# Editing a nanobody against a Prevotellaceae HEAT repeat protein

The target is a HEAT repeat domain-containing protein from Prevotellaceae.

Target sequence: MSTNIKKKRLLDIAILCEQDGDTCQAASLYGDILMAESPTTIKQILNSPNDNTILNQAYQGLLRMAASKDECTWEMASQILGDLRAMFG

Starting nanobody, numbered sequentially along the chain: QVKLEESGGGLVQAGRSLRLSCAASEHTDSIYLMGWFRQAPGKERESVAVIDTIFGRTSYADSVKGRFTISRDNAKKTLYLQMNSLKPEDTAVYYCAALRWGSGTLISWGQGTQVTVSS

Structure prediction before any mutation:
Amino acid sequence: MSTNIKKKRLLDIAILCEQDGDTCQAASLYGDILMAESPTTIKQILNSPNDNTILNQAYQGLLRMAASKDECTWEMASQILGDLRAMFG
Amino acid sequence: QVKLEESGGGLVQAGRSLRLSCAASEHTDSIYLMGWFRQAPGKERESVAVIDTIFGRTSYADSVKGRFTISRDNAKKTLYLQMNSLKPEDTAVYYCAALRWGSGTLISWGQGTQVTVSS
Repeated sequence: MSTNIKKKRLLDIAILCEQDGDTCQAASLYGDILMAESPTTIKQILNSPNDNTILNQAYQGLLRMAASKDECTWEMASQILGDLRAMFG
Repeated sequence: QVKLEESGGGLVQAGRSLRLSCAASEHTDSIYLMGWFRQAPGKERESVAVIDTIFGRTSYADSVKGRFTISRDNAKKTLYLQMNSLKPEDTAVYYCAALRWGSGTLISWGQGTQVTVSS
């Protein structure tokens, strides 16, 4: 019950941070949502990108942050994406 | 240690199009993210567009959305940037970048290709 509600709350906070210009924090929050999942779950869900799942939204948020012109934001997003890739082995 | 070679830059009138290419070689099977960056004189380098190599998902800077398209030919290990409706403010040196997994701070950069948009 609370796991998806907890992730949805984190996603909403990340989106608000992004909207307020706090994009480095937004990148960190998108990463937290993804890194709480097993590699199998992440890979399975992200292979279906048209589903409007919490994980898909977090991953797309992370990619938006990787296209940010702010250095903190870009570096944070890039590091998290690399960590995710390393999880897949 | 990824080797990146950009091409396709040049002088172009506003409203016209250019297509940039970036050929990647050596150690390319570990690349997880590729992107185009640009740097105008006296300004910080900024991200323009990124593409992940796992799922093929893209994202764009707000200033180029709807005008620029990033794409990748996996077979040839070539990254592209299609730049439409060019504006003078797009004038910059454009750099190809690649990130390999296992190091979040290690980025390979190309030499850059100049894009100049005249009004």

Every structure and binding effect described here is computed, not measured.

## Arg57Val + Trp101Tyr

The nanobody's Arg57, in CDR2, hydrogen-bonds to target Asn56 and the Leu46 backbone and lies against Pro49, Tyr59 and Leu63. Its Trp101, in CDR3, rests on target Arg85. With both edits, predicted binding worsens greatly. No reliable pose emerges, but valine cannot reproduce arginine's reach or side-chain hydrogen bonds, a plausible cost. The starting sequence remains the working design.

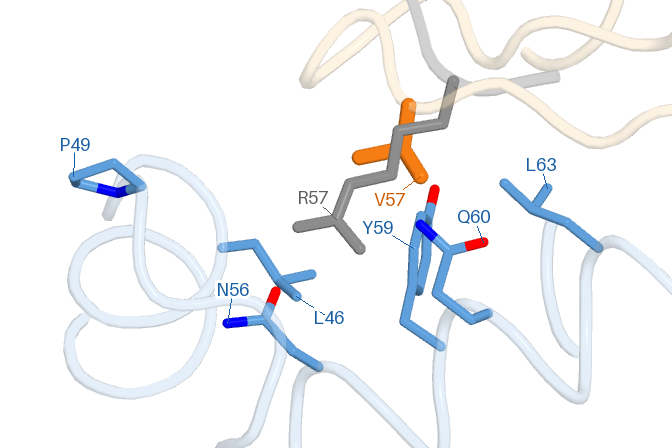
Arg57Val near target Leu46, Asn56 and Tyr59, with the old side chain gray, the new one orange and target residues blue. Dashes in these pictures mark polar contacts in a single prediction; the text counts only contacts that most of the models share.

## Tyr32Phe + Ser59Asn

Binder Tyr32, in CDR1, hydrogen-bonds to the target's Ser78 backbone and touches Leu81, Gly82 and Arg85. In CDR2, Ser59 meets target Leu63 and bonds to the Arg64 backbone. These edits severely undermine the modelled interaction. The nanobody's placement is uncertain, so neither edit can be singled out.

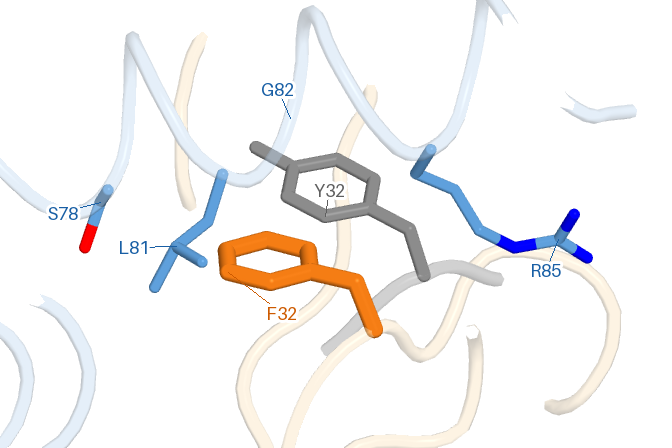
Tyr32Phe beside target Ser78, Leu81, Gly82 and Arg85.

## Phe55Tyr + Arg57Thr + Gly104Ser

Binder Phe55, in CDR2, sits among target Leu46, Asn47, Tyr59 and Phe88. Binder Arg57 hydrogen-bonds nearby, while Gly104 in CDR3 has no lasting contact. The prediction for this trio: a much worse binder. Contacts cannot be assigned, though threonine is probably too short to replace arginine.

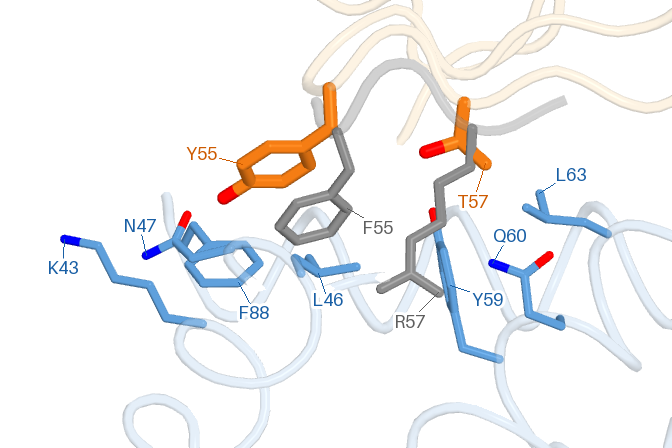
Phe55Tyr + Arg57Thr near target Leu46, Tyr59 and Phe88.

## Leu33Trp + Val50Met + Trp101Asn

Binder Leu33 touches target Leu81, Val50 touches target Ala66 and Ala67, and Trp101 covers target Arg85. Computed for these edits: far weaker binding. No dependable structure results. Added bulk at 33 and 50 may crowd the helices, and asparagine offers less packing surface than tryptophan.

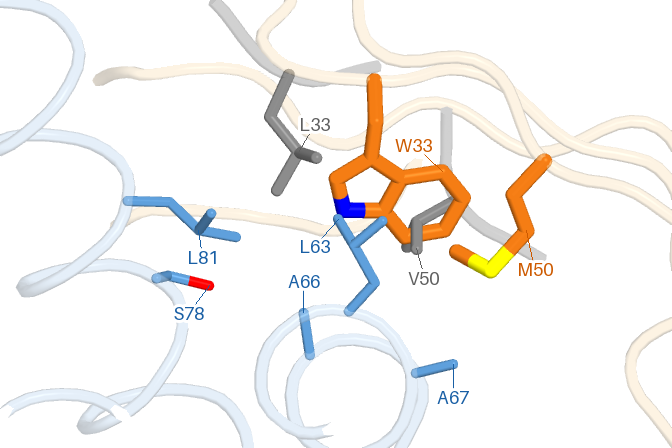
Leu33Trp + Val50Met facing target Ala66, Ala67 and Leu81.

## Phe55Thr + Ile107Trp

Binder Phe55 occupies its largely nonpolar patch, and Ile107 in CDR3 leans on target Trp74. The binding outlook for this pair is likely very negative. The pose is unresolved, so either the lost ring at 55 or the added bulk at 107 could be responsible.

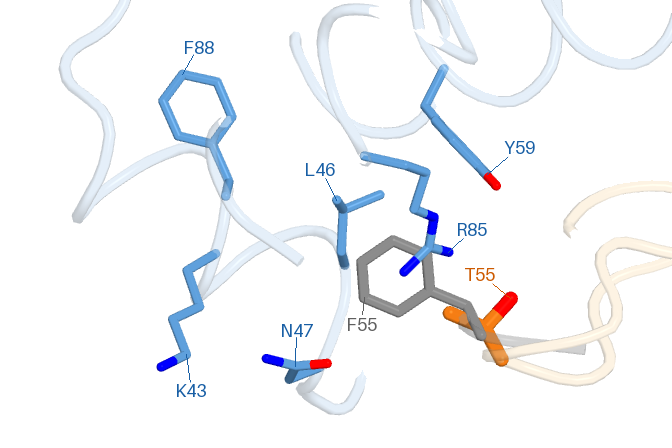
Phe55Thr among target Leu46, Asn47, Tyr59 and Phe88.

## Trp101Tyr + Thr105Ile

In CDR3, Trp101 contacts only target Arg85, and Thr105 grazes target Gln79. Carrying both edits, the modelled complex appears more stable than the working design.

Tyr101 spans target Gly82, Arg85 and Ala86, while Ile105 lies along target Glu75, Ser78 and Gln79. Elsewhere, binder Asp29 gains a backbone hydrogen bond to target Arg85, Tyr32 settles against target Ser78, and Val50 leaves target Ala67. Broader coverage of one helix probably explains the joint gain. This variant becomes the working design.

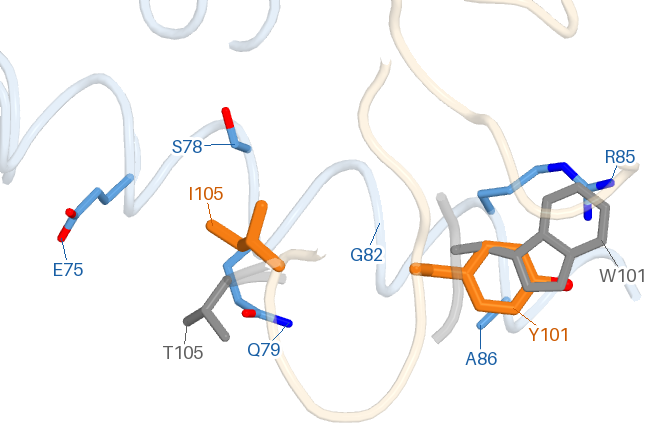
Trp101Tyr + Thr105Ile along target Glu75, Gln79, Gly82 and Arg85.

## Asp29Leu + Tyr32Phe

In CDR1, Asp29 bonds through its backbone to target Arg85, and Tyr32 bonds to the target's Ser78 backbone. With these two edits, predicted binding worsens. Leu29 preserves the backbone bond, while Phe32 loses target Ser78 but keeps its other neighbors. The contacts do not establish whether that loss or the removal of aspartate's charge matters more.

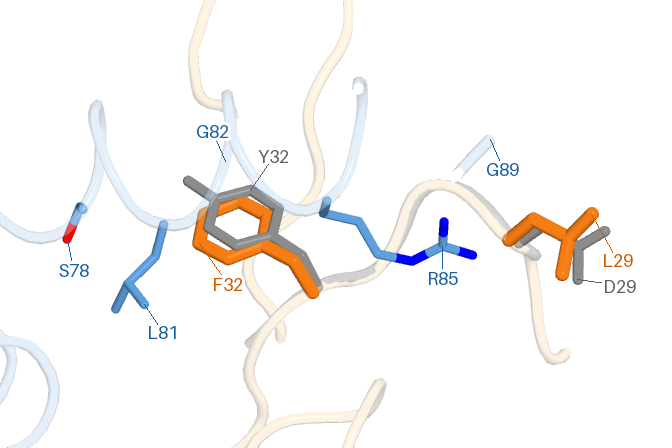
Asp29Leu + Tyr32Phe near target Ser78, Leu81 and Arg85.

## Ser59Leu + Tyr101Phe + Ile105Leu

Binder Ser59 touches target Leu63, while Tyr101 and Ile105 line the target helix from Glu75 to Ala86. Owing to these edits, the computed interaction is badly undermined. Without a trustworthy pose, greater bulk at 59, the missing hydroxyl at 101 and altered branching at 105 all remain possible causes.

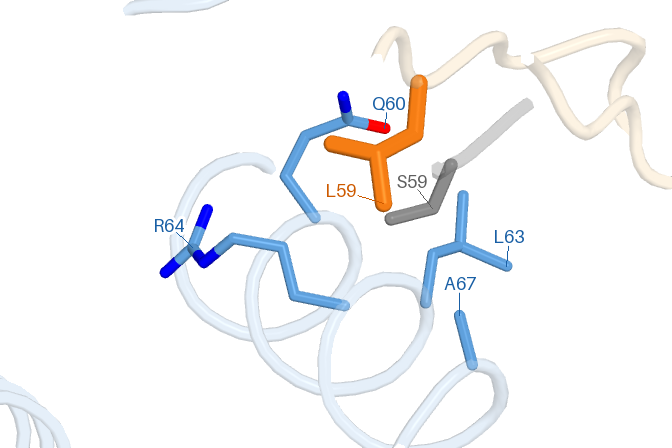
Ser59Leu beside target Gln60, Leu63, Arg64 and Ala67.

## Tyr32Phe + Ile54Thr + Ile107Thr

Binder Tyr32 bonds to the target's Ser78 backbone, Ile54 in CDR2 touches target Arg85 and Phe88, and Ile107 meets target Trp74. The prediction for this trio: a better binder.

Phe32 retains target Leu81, Gly82 and Arg85, Thr54 keeps only target Phe88, and Thr107 just brushes target Trp74. A salt bridge between binder Glu46 and target Lys69 also disappears. These losses do not explain the gain, although threonine may suit partly exposed sites better than isoleucine. All three edits enter the working design.

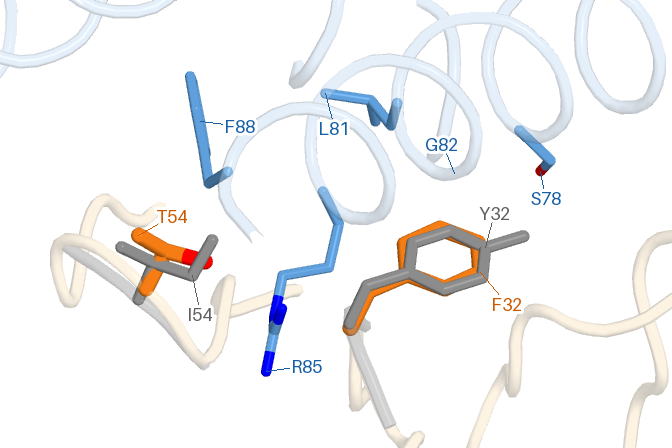
Tyr32Phe + Ile54Thr against target Leu81, Arg85 and Phe88.

## Phe32His + Tyr101Gly

The binder's Phe32 and Tyr101 both contact target Gly82 and Arg85. Computed for this pair: much weaker binding. His32 bonds to the target's Ser78 backbone and binder Thr53 to target Arg85, but Gly101 scarcely reaches target Gly82, and binder Phe55 loses target Lys43. The new hydrogen bonds apparently cannot repay the lost packing.

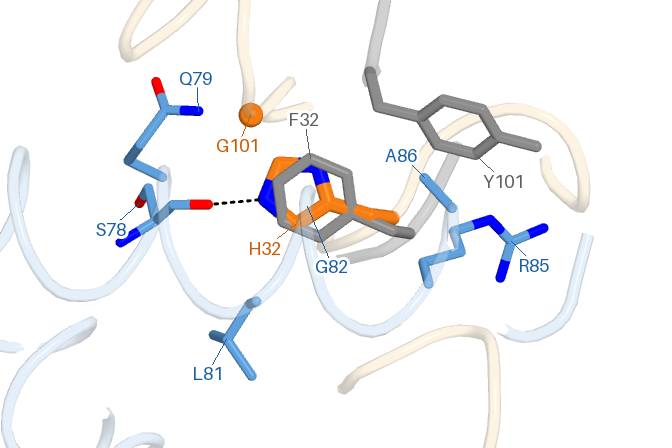
Phe32His + Tyr101Gly near target Ser78, Gly82, Arg85 and Ala86.

## Tyr101Leu + Ile105Val

Binder Tyr101 covers target Gly82, Arg85 and Ala86, and Ile105 now rests on target Gln79. The binding outlook for these edits is likely negative. Leu101 gives up target Ala86, and Val105 merely skims target Ser78. The smaller side chains seem to cover the helix less well.

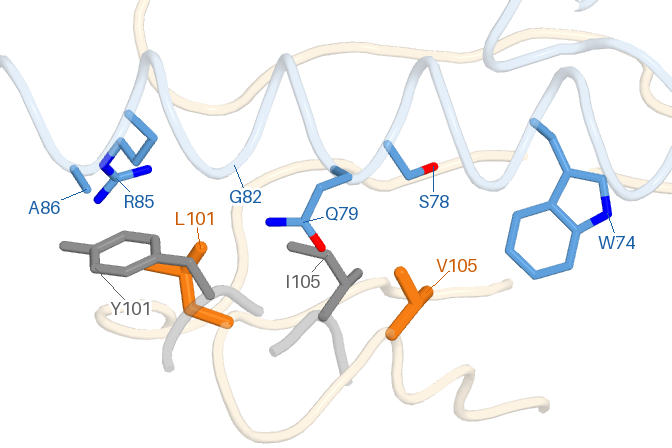
Tyr101Leu + Ile105Val along target Ser78, Gln79, Arg85 and Ala86.

## Asp52Tyr + Thr53Ser + Phe55Leu

In CDR2, Asp52 hydrogen-bonds to target Tyr59, Phe55 presses against that same ring, and Thr53 lightly touches target Arg85. Carrying these edits, the modelled complex appears far less stable than the working design. Its geometry is uncertain, but disturbing two partners of target Tyr59 is a likely cause.

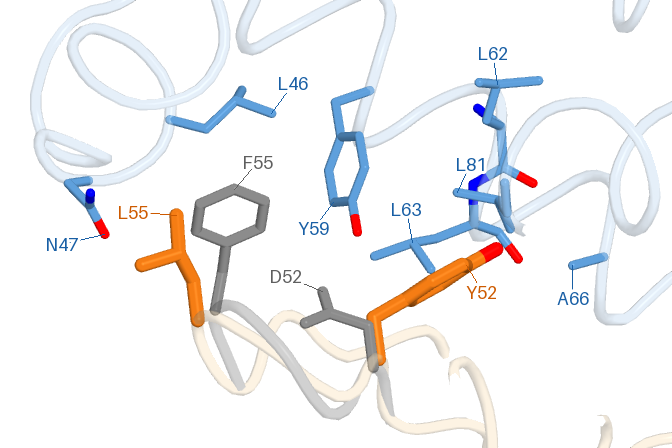
Asp52Tyr + Phe55Leu, laid onto the earlier design's pose, near target Leu46, Tyr59 and Leu63.

## Asp52Glu + Arg57Phe + Thr58Ile

All three original residues make hydrogen bonds: Asp52 to target Tyr59, Arg57 to target Leu46 and Asn56, and Thr58, through its backbone, to target Gln60. With these edits, predicted binding worsens sharply. No clear pose forms. Phenylalanine cannot supply arginine's bonds, and glutamate may hold its charge too far out.

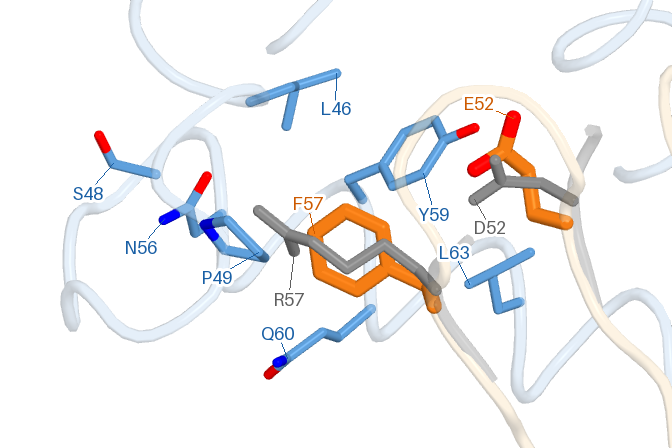
Asp52Glu + Arg57Phe near target Leu46, Asn56 and Tyr59.

## Arg57Phe + Ser59Glu + Thr107Ser

Binder Arg57 bridges target Leu46 and Asn56, Ser59 touches target Leu63, and Thr107 grazes target Trp74. These edits greatly undermine the computed interaction.

Phe57 packs broadly, Glu59 forms a salt bridge with target Arg64, and binder Val50 reaches target Leu63, while Ser107 has no stable contact. However, arginine's hydrogen bonds vanish, as does the one from binder Thr58 to target Gln60. Extra packing seems a poor substitute for these directional bonds.

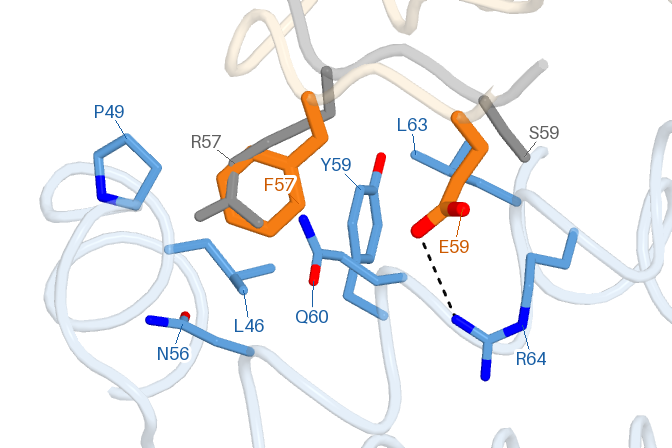
Arg57Phe + Ser59Glu against target Asn56, Gln60, Leu63 and Arg64.

## Phe32Lys + Arg57Glu

Binder Phe32 lies on target Leu81, Gly82 and Arg85, while Arg57 bonds to target Asn56 and the Leu46 backbone. The prediction for this pair: a far worse binder. No convincing pose is found. Lysine may repel target Arg85, and charged glutamate cannot donate a bond to a backbone carbonyl.

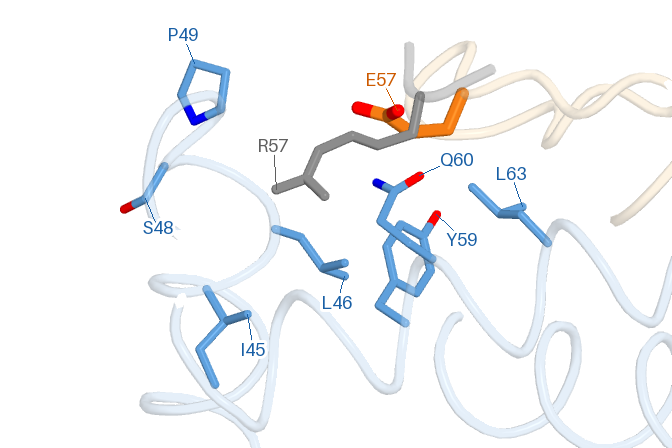
Arg57Glu near target Leu46, Pro49, Tyr59 and Leu63.

## Phe32Tyr + Thr54Ile

These edits restore two starting residues, where Phe32 touches target Leu81, Gly82 and Arg85 and Thr54 touches target Phe88. Computed for the reversal: weaker binding. Tyr32 regains its bond to target Ser78 and Ile54 its contact with target Arg85, so contacts alone do not explain the decline. Since binder Thr107 stays, Phe32 and Thr54 appear beneficial as a pair.

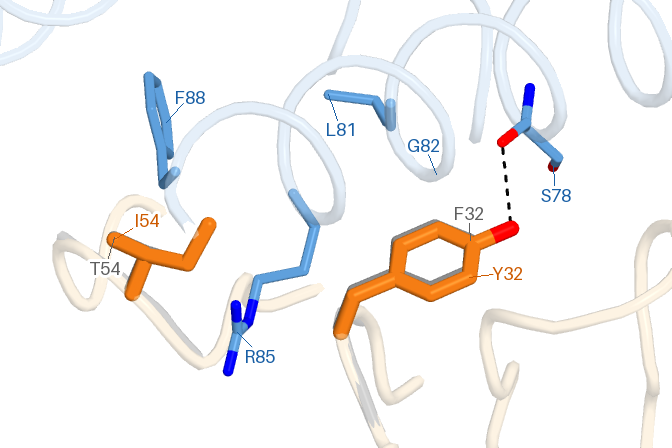
Phe32Tyr + Thr54Ile beside target Ser78, Arg85 and Phe88.

## Phe55Leu + Arg57Lys

Binder Phe55 contacts target Lys43, Leu46, Asn47, Tyr59 and Phe88, while Arg57 engages target Leu46, Pro49, Asn56, Tyr59 and Leu63. The binding outlook for this pair is likely very negative. Both replacements touch only target Leu46 and Tyr59, with Lys57 keeping the backbone bond but losing the one to target Asn56. Preserving hydrophobicity and charge seems insufficient without the flat ring and guanidinium group.

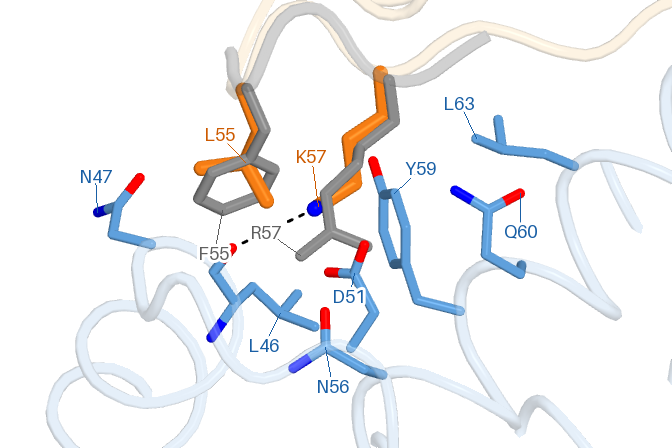
Phe55Leu + Arg57Lys near target Leu46, Asn47, Asn56 and Tyr59.

## What the target asks of a binder

The best design carries Tyr32Phe + Ile54Thr + Trp101Tyr + Thr105Ile + Ile107Thr. It is predicted to bind far better than the starting nanobody, with moderate confidence in its interface.

Final sequence: QVKLEESGGGLVQAGRSLRLSCAASEHTDSIFLMGWFRQAPGKERESVAVIDTTFGRTSYADSVKGRFTISRDNAKKTLYLQMNSLKPEDTAVYYCAALRYGSGILTSWGQGTQVTVSS

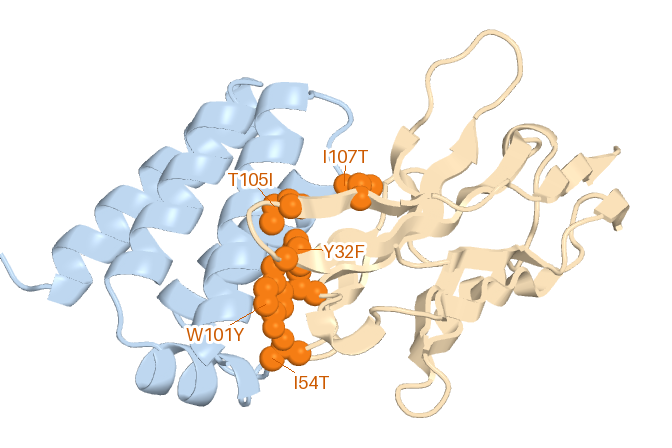
The final complex, with the target pale blue, the binder pale orange and side chains that differ from the start as orange spheres.

The predictions favor a CDR2 built around target Tyr59: a short hydrogen-bond acceptor in Asp52, a nonpolar ring in Phe55, and a long donor in Arg57 that reaches both target Asn56 and the Leu46 backbone. Binder Thr58 and a small Ser59 continue the contact along that helix. On the helix bearing target Gln79 and Arg85, they favor binder Tyr101 with Ile105, and Phe32 with the small, polar Thr54.

They disfavor replacing Asp52, Phe55 or Arg57, enlarging Ser59, and shrinking Tyr101 or Ile105, although each of these was tried only alongside other edits. An added hydrogen bond or salt bridge is no guarantee of better predicted binding, especially when it comes at the expense of these anchors.